# Side-chain replacements in a minibinder against a Streptomyces carrier domain-containing protein

The starting design is a helical minibinder of 92 residues. It rests its third and fourth helices against the target, a carrier domain-containing protein from Streptomyces, whose sequence here may cover just one domain. All structures and binding outcomes below are computed predictions, and none comes from an assay.

Target sequence: MTVPTTPSPAPTAPSSPTSSVRPRAPRRTTPLSLDELRRDVGQAIGVPPEEIDGDAHLVHLGLGSLEAMLLVTRWRRQGIPVDFAALTGAPTLDAWHRHLGEAWAVRETGAA

Starting design: GILEELRRAVRVPEAYRIIARQARKALRLFRRVRRRHGGLAPRLDRLREGNLRNARRIAAALANERDLAGVRALAELQFFLAASAIEDEVRQ

The two are predicted to dock like this:
């Protein structure tokens, strides 16, 4: 099995925590909006959200793998079943918003 | 250089080897692309500096990390992000 059939309910905190992105405790009842995504990414990489165009390549703005991992962890804790692999294409807000929206839609349909 | 900085920062030898392997791979890619596309040198140099900065941050965060699968995932992702940014520059 590549994925456990009964994932642990306890959160798995990173062994090497960072202070730049803090997970929100409450699980979401709505999909992550583009504006919310822009704010999360801007906070993680230290760029004002209004300066991040939707099609800008986030690595040019300072995104690294540590920030990407922390964001995915945060969104998963909020109830968005995002797969890390889905975000490995061109890392832009528009692409990530689409992938996060697709992940949310799978959650709402209850697909196994 | 950067590899000696990473060696000093990462205390778990197998984790260092994983991180260093990906950092060397990225440096070779930057060098090859810079040679092929000399007109992009300032942009490629900026991306390389950002990748090195991120490599240092990963090493500090994973200094005592023994979960080697996690170390590999972060290091491989950093390489993929660097490669994606290089491809973006070359396409423009």
């Amino acid at each position: 099995m590549t994925v456990p059939t009964t994932p642990s309910p306890a959160p798995t905190a990173p062994s090497s925590p960072t202070s730049s992105v803090r997970p929100r405790a409450p699980r979401r009842t709505t999909p992550l909006s583009l504006d919310e995504l822009r704010r999360d990414v801007g906070q993680a990489i230290g760029v004002p959200p209004e300066e991040i165009d939707g099609d800008a390549h986030l690595v040019h703005l300072g995104l690294g793998s540590l920030e990407a991992m922390l964001l995915v962890t945060r969104w998963r804790r909020q109830g968005i079943p995002v797969d890390f692999a889905a975000l490995t294409g061109a890392p832009t807000l528009d692409a990530w918003h689409r992938h996060l929206g697709e992940a949310w839609a799978v959650r709402e349909t209850g697909a196994a | 250089g950067i590899l000696e900085e990473l060696r000093r920062a990462v205390r778990v030898p197998e984790a260092y080897r994983i991180i260093a392997r990906q950092a060397r791979k990225a440096l070779r890619l930057f060098r090859r692309v810079r040679r092929r596309h000399g007109g992009l040198a300032p942009r490629l140099d900026r991306l390389r500096e950002g990748n090195l900065r991120n490599a240092r941050r990963i090493a500090a965060a994973l200094a005592n990390e023994r979960d080697l699968a996690g170390v590999r995932a972060l290091a491989e992702l950093q390489f993929f992000l660097a490669a994606s940014a290089i491809e973006d520059e070359v396409r423009q």

Helix 4 makes most of the contacts. Its Leu74, Leu77, Gln78 and Leu81 surround target Ser65, while its Ser84, Ala85, Asp88 and Glu89 meet a patch formed by target His57, Val59 and His60. From helix 3, Leu47, Asn54, Arg57 and Ala61 reach target His60, Gly64, Glu67 and Leu66, respectively. Each mutant is built from, and compared with, the working design, meaning the best one so far.

## Asp88Lys

In the Asp88Lys mutant, the binder's predicted hold on the target is far weaker. Binder Asp88, on helix 4, lies against target His57 and hydrogen-bonds to target His60; with lysine, no reliable binding arrangement emerges. A long, positive side chain that cannot accept a hydrogen bond probably suits these histidines poorly. Asp88 stays.

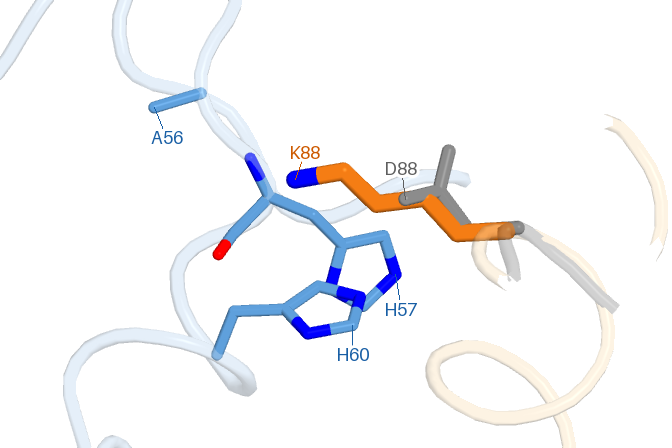
Asp88Lys laid onto the earlier design's pose, with the old side chain gray, the new one orange, and target Ala56, His57 and His60 blue. Here and below, any dashes link polar atoms that lie close in one sampled model; the text goes by what most predictions agree on, which may be fewer bonds.

## Arg57Glu

Within the binder, Arg57Glu sharply decreases predicted affinity. The helix 3 arginine forms a salt bridge with target Glu67, and the mutant cannot be placed on the target with confidence. The likely cause is that an attraction has become a repulsion between two negative charges. Arg57 stays.

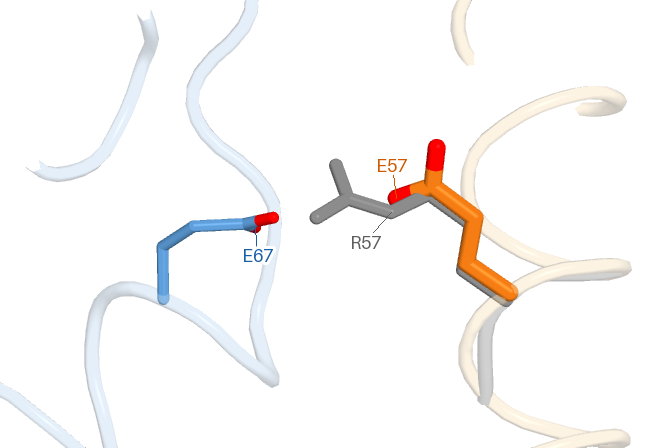
Arg57Glu laid onto the earlier design's pose, beside target Glu67.

## Ile58Ala

The binder is changed by Ile58Ala, and predicted binding is impaired. Both side chains, on helix 3, only graze target Ser65, yet the binder shifts. Its Leu74 loses a backbone hydrogen bond to that serine, its Gln78 settles against it, and its Ser84 gains a hydrogen bond to the backbone of target Gly89. Isoleucine may help position the helices, and it is retained.

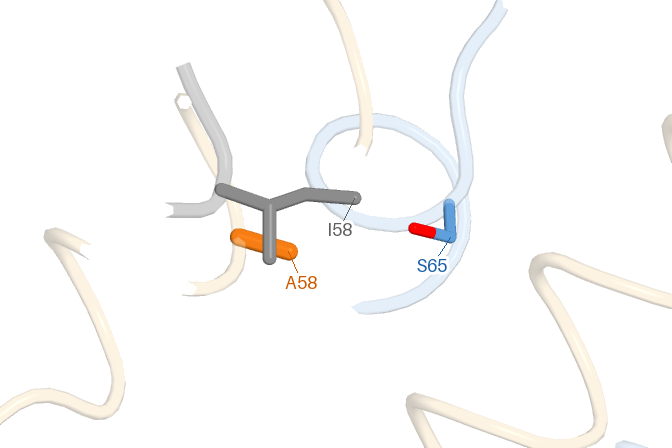
Ile58Ala beside target Ser65.

## Asn54Arg

With Asn54Arg present, the binder's hold is expected to loosen greatly. Asn54, on helix 3, sits against Gly64 in a target loop, whereas the mutant has no well-defined placement. Glycine allows a close approach, which may leave too little room for arginine. Asn54 stays.

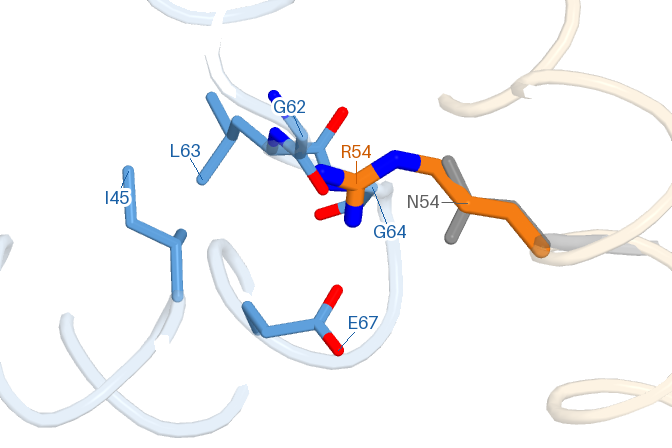
Asn54Arg laid onto the earlier design's pose, with target Ile45, Gly62, Leu63, Gly64 and Glu67.

## Leu74Lys and Ala85Leu

In the mutant combining Leu74Lys and Ala85Leu, the modelled hold is much weaker. On helix 4, Leu74 touches target Ser65 and Met69 and makes a backbone hydrogen bond to the serine, while binder Ala85 touches target Val59. The mutant gives no convincing complex. A partly buried charge or added bulk could be responsible, but this pair cannot separate them. Neither replacement is kept.

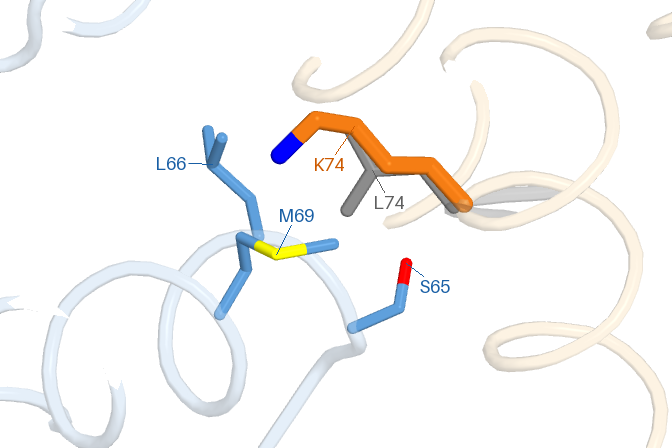
Leu74Lys laid onto the earlier design's pose, with target Ser65, Leu66 and Met69.

## Leu81Asn

The Leu81Asn replacement greatly decreases the binder's computed affinity. Leu81, on helix 4, lies at the heart of the interface against target Val59, Gly64 and Ser65. With asparagine the docking becomes uncertain, probably because a shorter, polar side chain cannot supply the same hydrophobic packing. Leu81 stays.

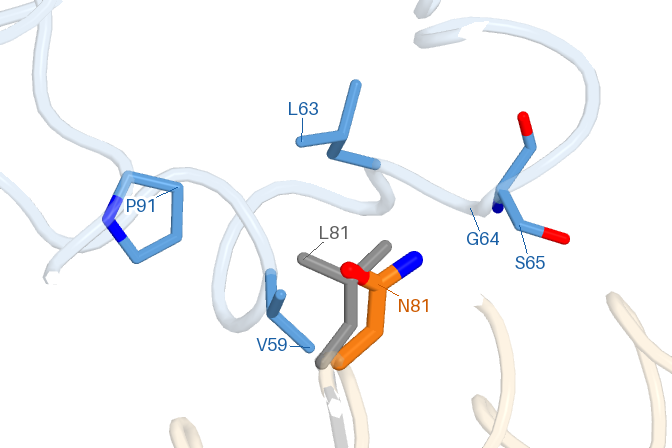
Leu81Asn laid onto the earlier design's pose, with target Val59, Leu63, Gly64, Ser65 and Pro91.

## Gln78Met

The binder is changed by Gln78Met, and what follows is a severe loss of predicted binding. From helix 4, Gln78 hydrogen-bonds to both the backbone and the side chain of target Ser65. Methionine is similar in length but lacks the amide, which plausibly explains why the mutant finds no dependable fit. Gln78 stays.

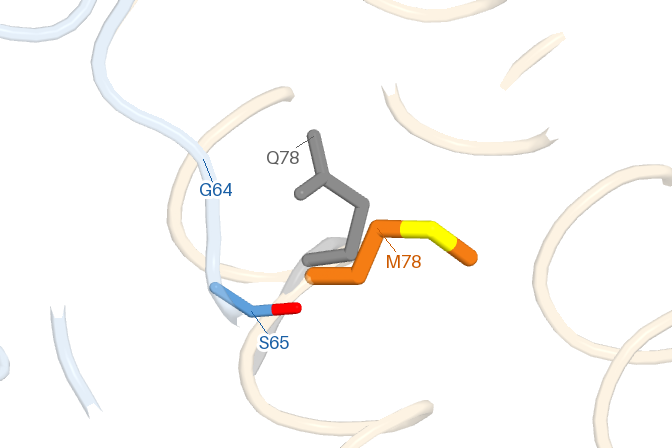
Gln78Met laid onto the earlier design's pose, with target Gly64 and Ser65.

## Phe80Arg

With Phe80Arg present, the binder's hold is expected to tighten. Phe80, on helix 4, has no consistent contact with the target, whereas arginine rests against target Thr88. Its flexible stem can pack while its charged tip stays near water, which may suit the edge of the interface. Arg80 enters the working design.

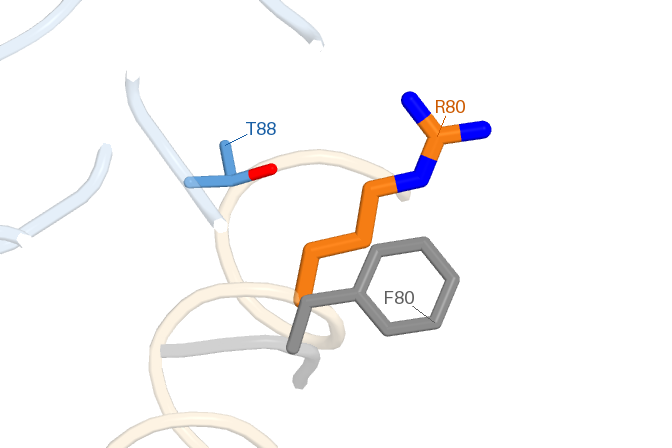
Phe80Arg beside target Thr88.

## Leu74Asn and Glu89His

In the mutant combining Leu74Asn and Glu89His, the predicted hold is stronger. Binder Asn74 gives up leucine's packing against target Ser65 and Leu66, but keeps the backbone hydrogen bond to Ser65 and the contact with Met69, and adds a side-chain hydrogen bond to Ser65. At the far end of helix 4, His89 leans on target His60 as glutamate does in the working design. This mutant alone cannot apportion the gain, and both replacements carry forward.

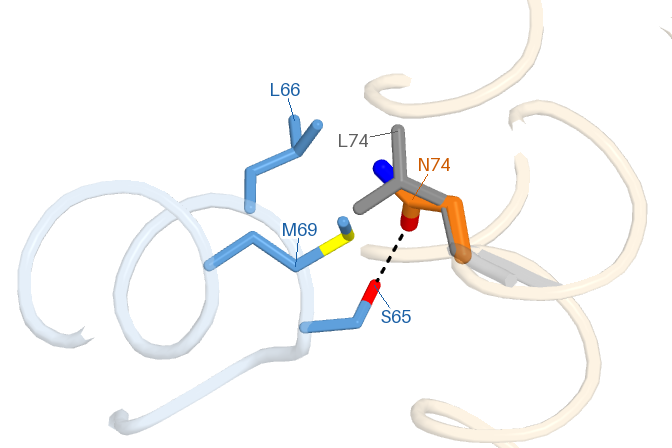
Leu74Asn with target Ser65, Leu66 and Met69.

## His89Glu

Within the binder, the His89Glu reversal leaves predicted affinity about the same. Either side chain lies against target His60, so charge seems to matter little here. This points to Asn74 as the source of the preceding gain. The working design keeps His89.

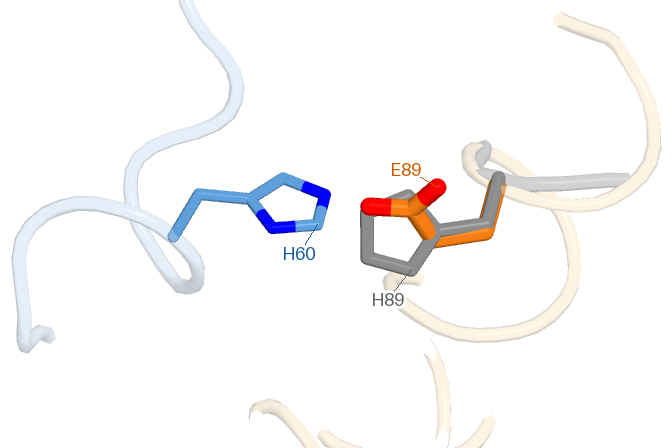
His89Glu beside target His60.

## Asn74Tyr

The binder is changed by Asn74Tyr, and computed binding is heavily impaired. Tyrosine preserves the backbone hydrogen bond to target Ser65 and touches target Ser65, Leu66 and Met69, but the side-chain hydrogen bond disappears. A bulky ring is apparently a poor exchange for a compact polar group, even though it touches more of the target. Asn74 stays.

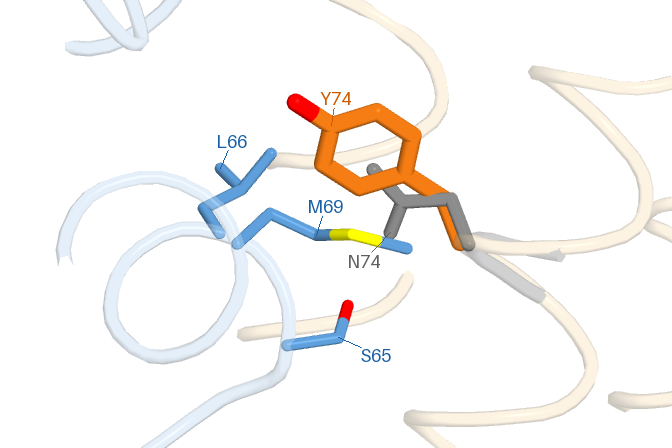
Asn74Tyr with target Ser65, Leu66 and Met69, the old binder laid onto the new pose.

## Asn74Leu

With Asn74Leu present, the binder's hold is expected to loosen. Leucine contacts target Ser65, Leu66 and Met69 but makes neither of asparagine's hydrogen bonds. Binder Gln78 gains packing against the serine, while binder Ile58 and Ala61 lose touch with target Leu66. Because His89 is unchanged, this reversal isolates the benefit of Asn74, which is retained.

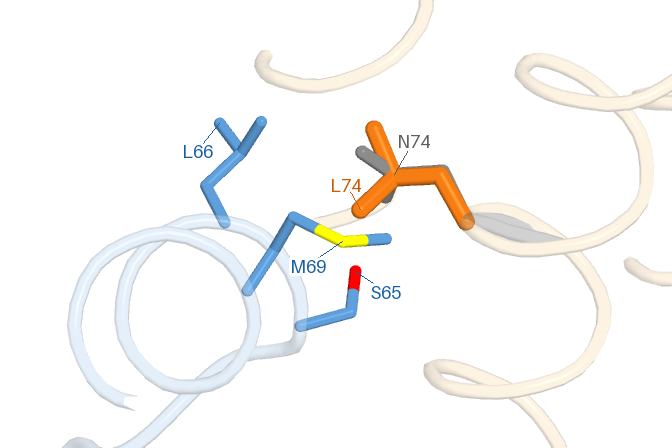
Asn74Leu with target Ser65, Leu66 and Met69.

## Leu77Gln

In the Leu77Gln mutant, the modelled hold is far weaker. Leu77, on helix 4, nestles against target Ser65, Met69 and Phe84, and with glutamine no trustworthy arrangement is found. Burying a sizeable polar side chain in this largely nonpolar spot probably strips away its water without supplying new partners. Glutamine is not adopted.

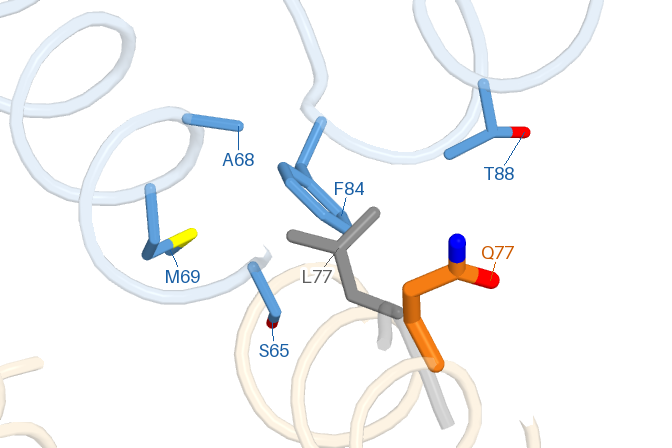
Leu77Gln with target Ser65, Ala68, Met69, Phe84 and Thr88.

## Ala85Leu

On its own, Ala85Leu sharply decreases the binder's predicted affinity. The alanine's methyl group meets target Val59, and leucine leaves the binder without a clear placement, suggesting a gap too narrow for it. This could account for the earlier result with Leu74Lys, whose own effect remains unknown. Binder Ala85 stays.

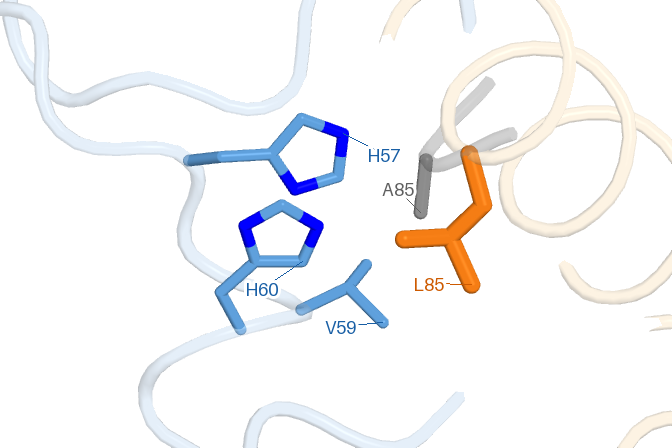
Ala85Leu with target His57, Val59 and His60.

## Arg57Tyr and Asn74Ala

The binder is changed by Arg57Tyr and Asn74Ala together, and predicted binding falls steeply. In the working design, Arg57 touches target Leu66 and pairs with target Glu67, while Asn74 hydrogen-bonds to target Ser65. The mutant yields no confident complex. Tyrosine cannot form the salt bridge and alanine's side chain cannot hydrogen-bond, so either or both may be at fault. Neither is kept.

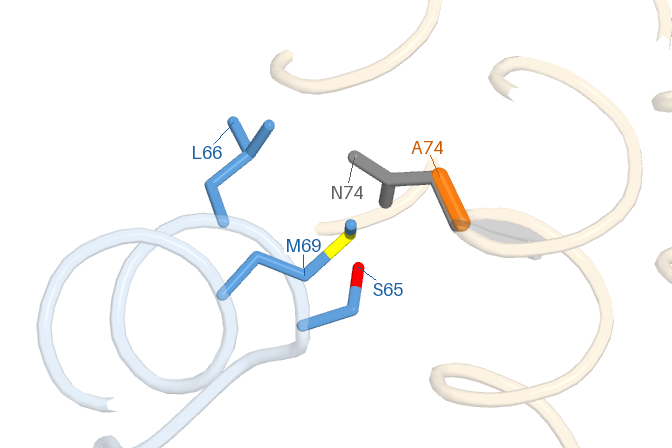
Asn74Ala laid onto the earlier design's pose, with target Ser65, Leu66 and Met69.

## Leu77Gly

With Leu77Gly present, the binder's hold is expected to tighten. Leucine's packing against target Ser65, Met69 and Phe84 gives way to glancing contacts with target Ser65, Phe84 and Thr88. Binder Gln78 trades a side-chain hydrogen bond to the serine for a backbone one and packs against it. Binder Arg80 now reaches target Ala85, and binder Asn74 leaves target Met69.

Glycine usually destabilizes helices, and its own contacts do not explain the gain. Removing the side chain may let helix 4 settle closer, without the burial cost suspected for glutamine. Gly77 enters the working design.

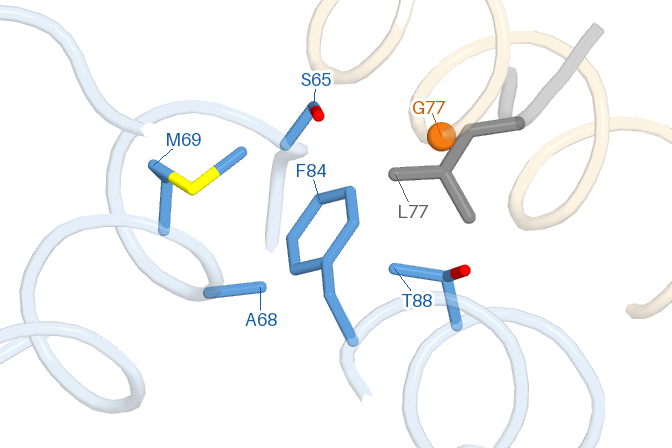
Leu77Gly with target Ser65, Ala68, Met69, Phe84 and Thr88.

## Asn74Ser

In the Asn74Ser mutant, the predicted hold is essentially unchanged. The new residue keeps the backbone hydrogen bond to target Ser65 but loses the side-chain one. That bond therefore looks dispensable, at least alongside Gly77, and small size with polarity may better explain asparagine's advantage over leucine and tyrosine. Asn74 stays.

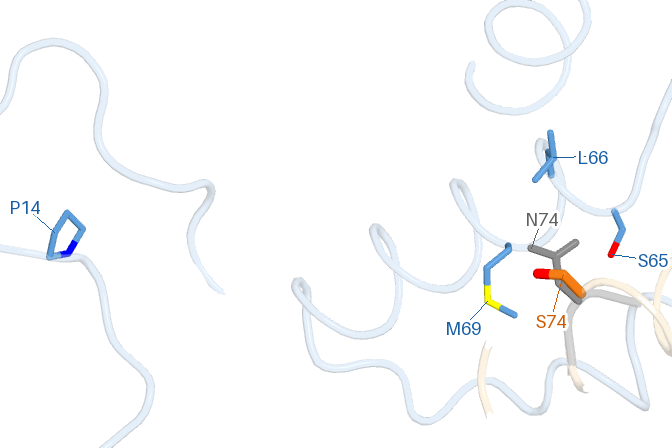
Asn74Ser with target Pro14, Ser65, Leu66 and Met69.

## The design with Leu74Asn, Leu77Gly, Phe80Arg and Glu89His

The best design of the series carries these four replacements, all on helix 4. Its predicted binding is far better than the starting design's, and its interface is modelled with confidence.

Final design: GILEELRRAVRVPEAYRIIARQARKALRLFRRVRRRHGGLAPRLDRLREGNLRNARRIAAALANERDLAGVRANAEGQFRLAASAIEDHVRQ

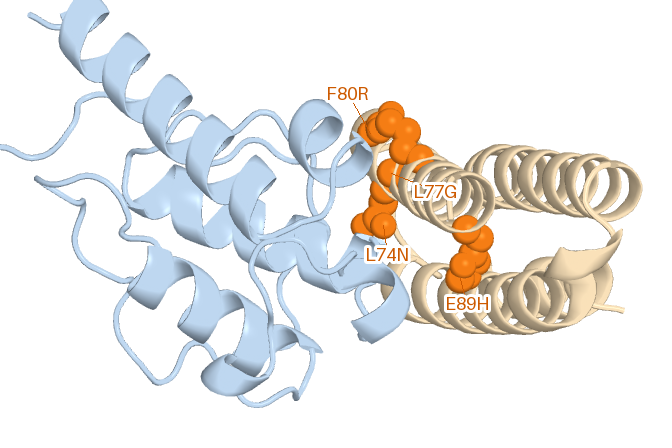
The whole final complex, with the target pale blue, the binder pale orange, and side chains that differ from the start as orange spheres.

## What this target wants from a binder

The predictions favor a helix fitted closely around target Ser65. On the binder, that means a small polar residue at 74 (asparagine or serine), glycine at 77, a hydrogen-bonding glutamine at 78 and a hydrophobic leucine at 81. Around this core, they favor binder Arg80 against target Ala85 and Thr88, a small alanine at binder position 85 against target Val59, and binder Asp88 beside target His57 and His60. Binder position 89 accepts histidine or glutamate. On helix 3, they favor Arg57 paired with target Glu67, supported by binder Asn54 and Ile58.

The predictions disfavor bulky replacements at binder positions 54, 74 and 85, charge reversal at 57 or 88, and trimming Ile58 to alanine. They also argue against putting a polar amide at 77 or 81, or removing the one at 78.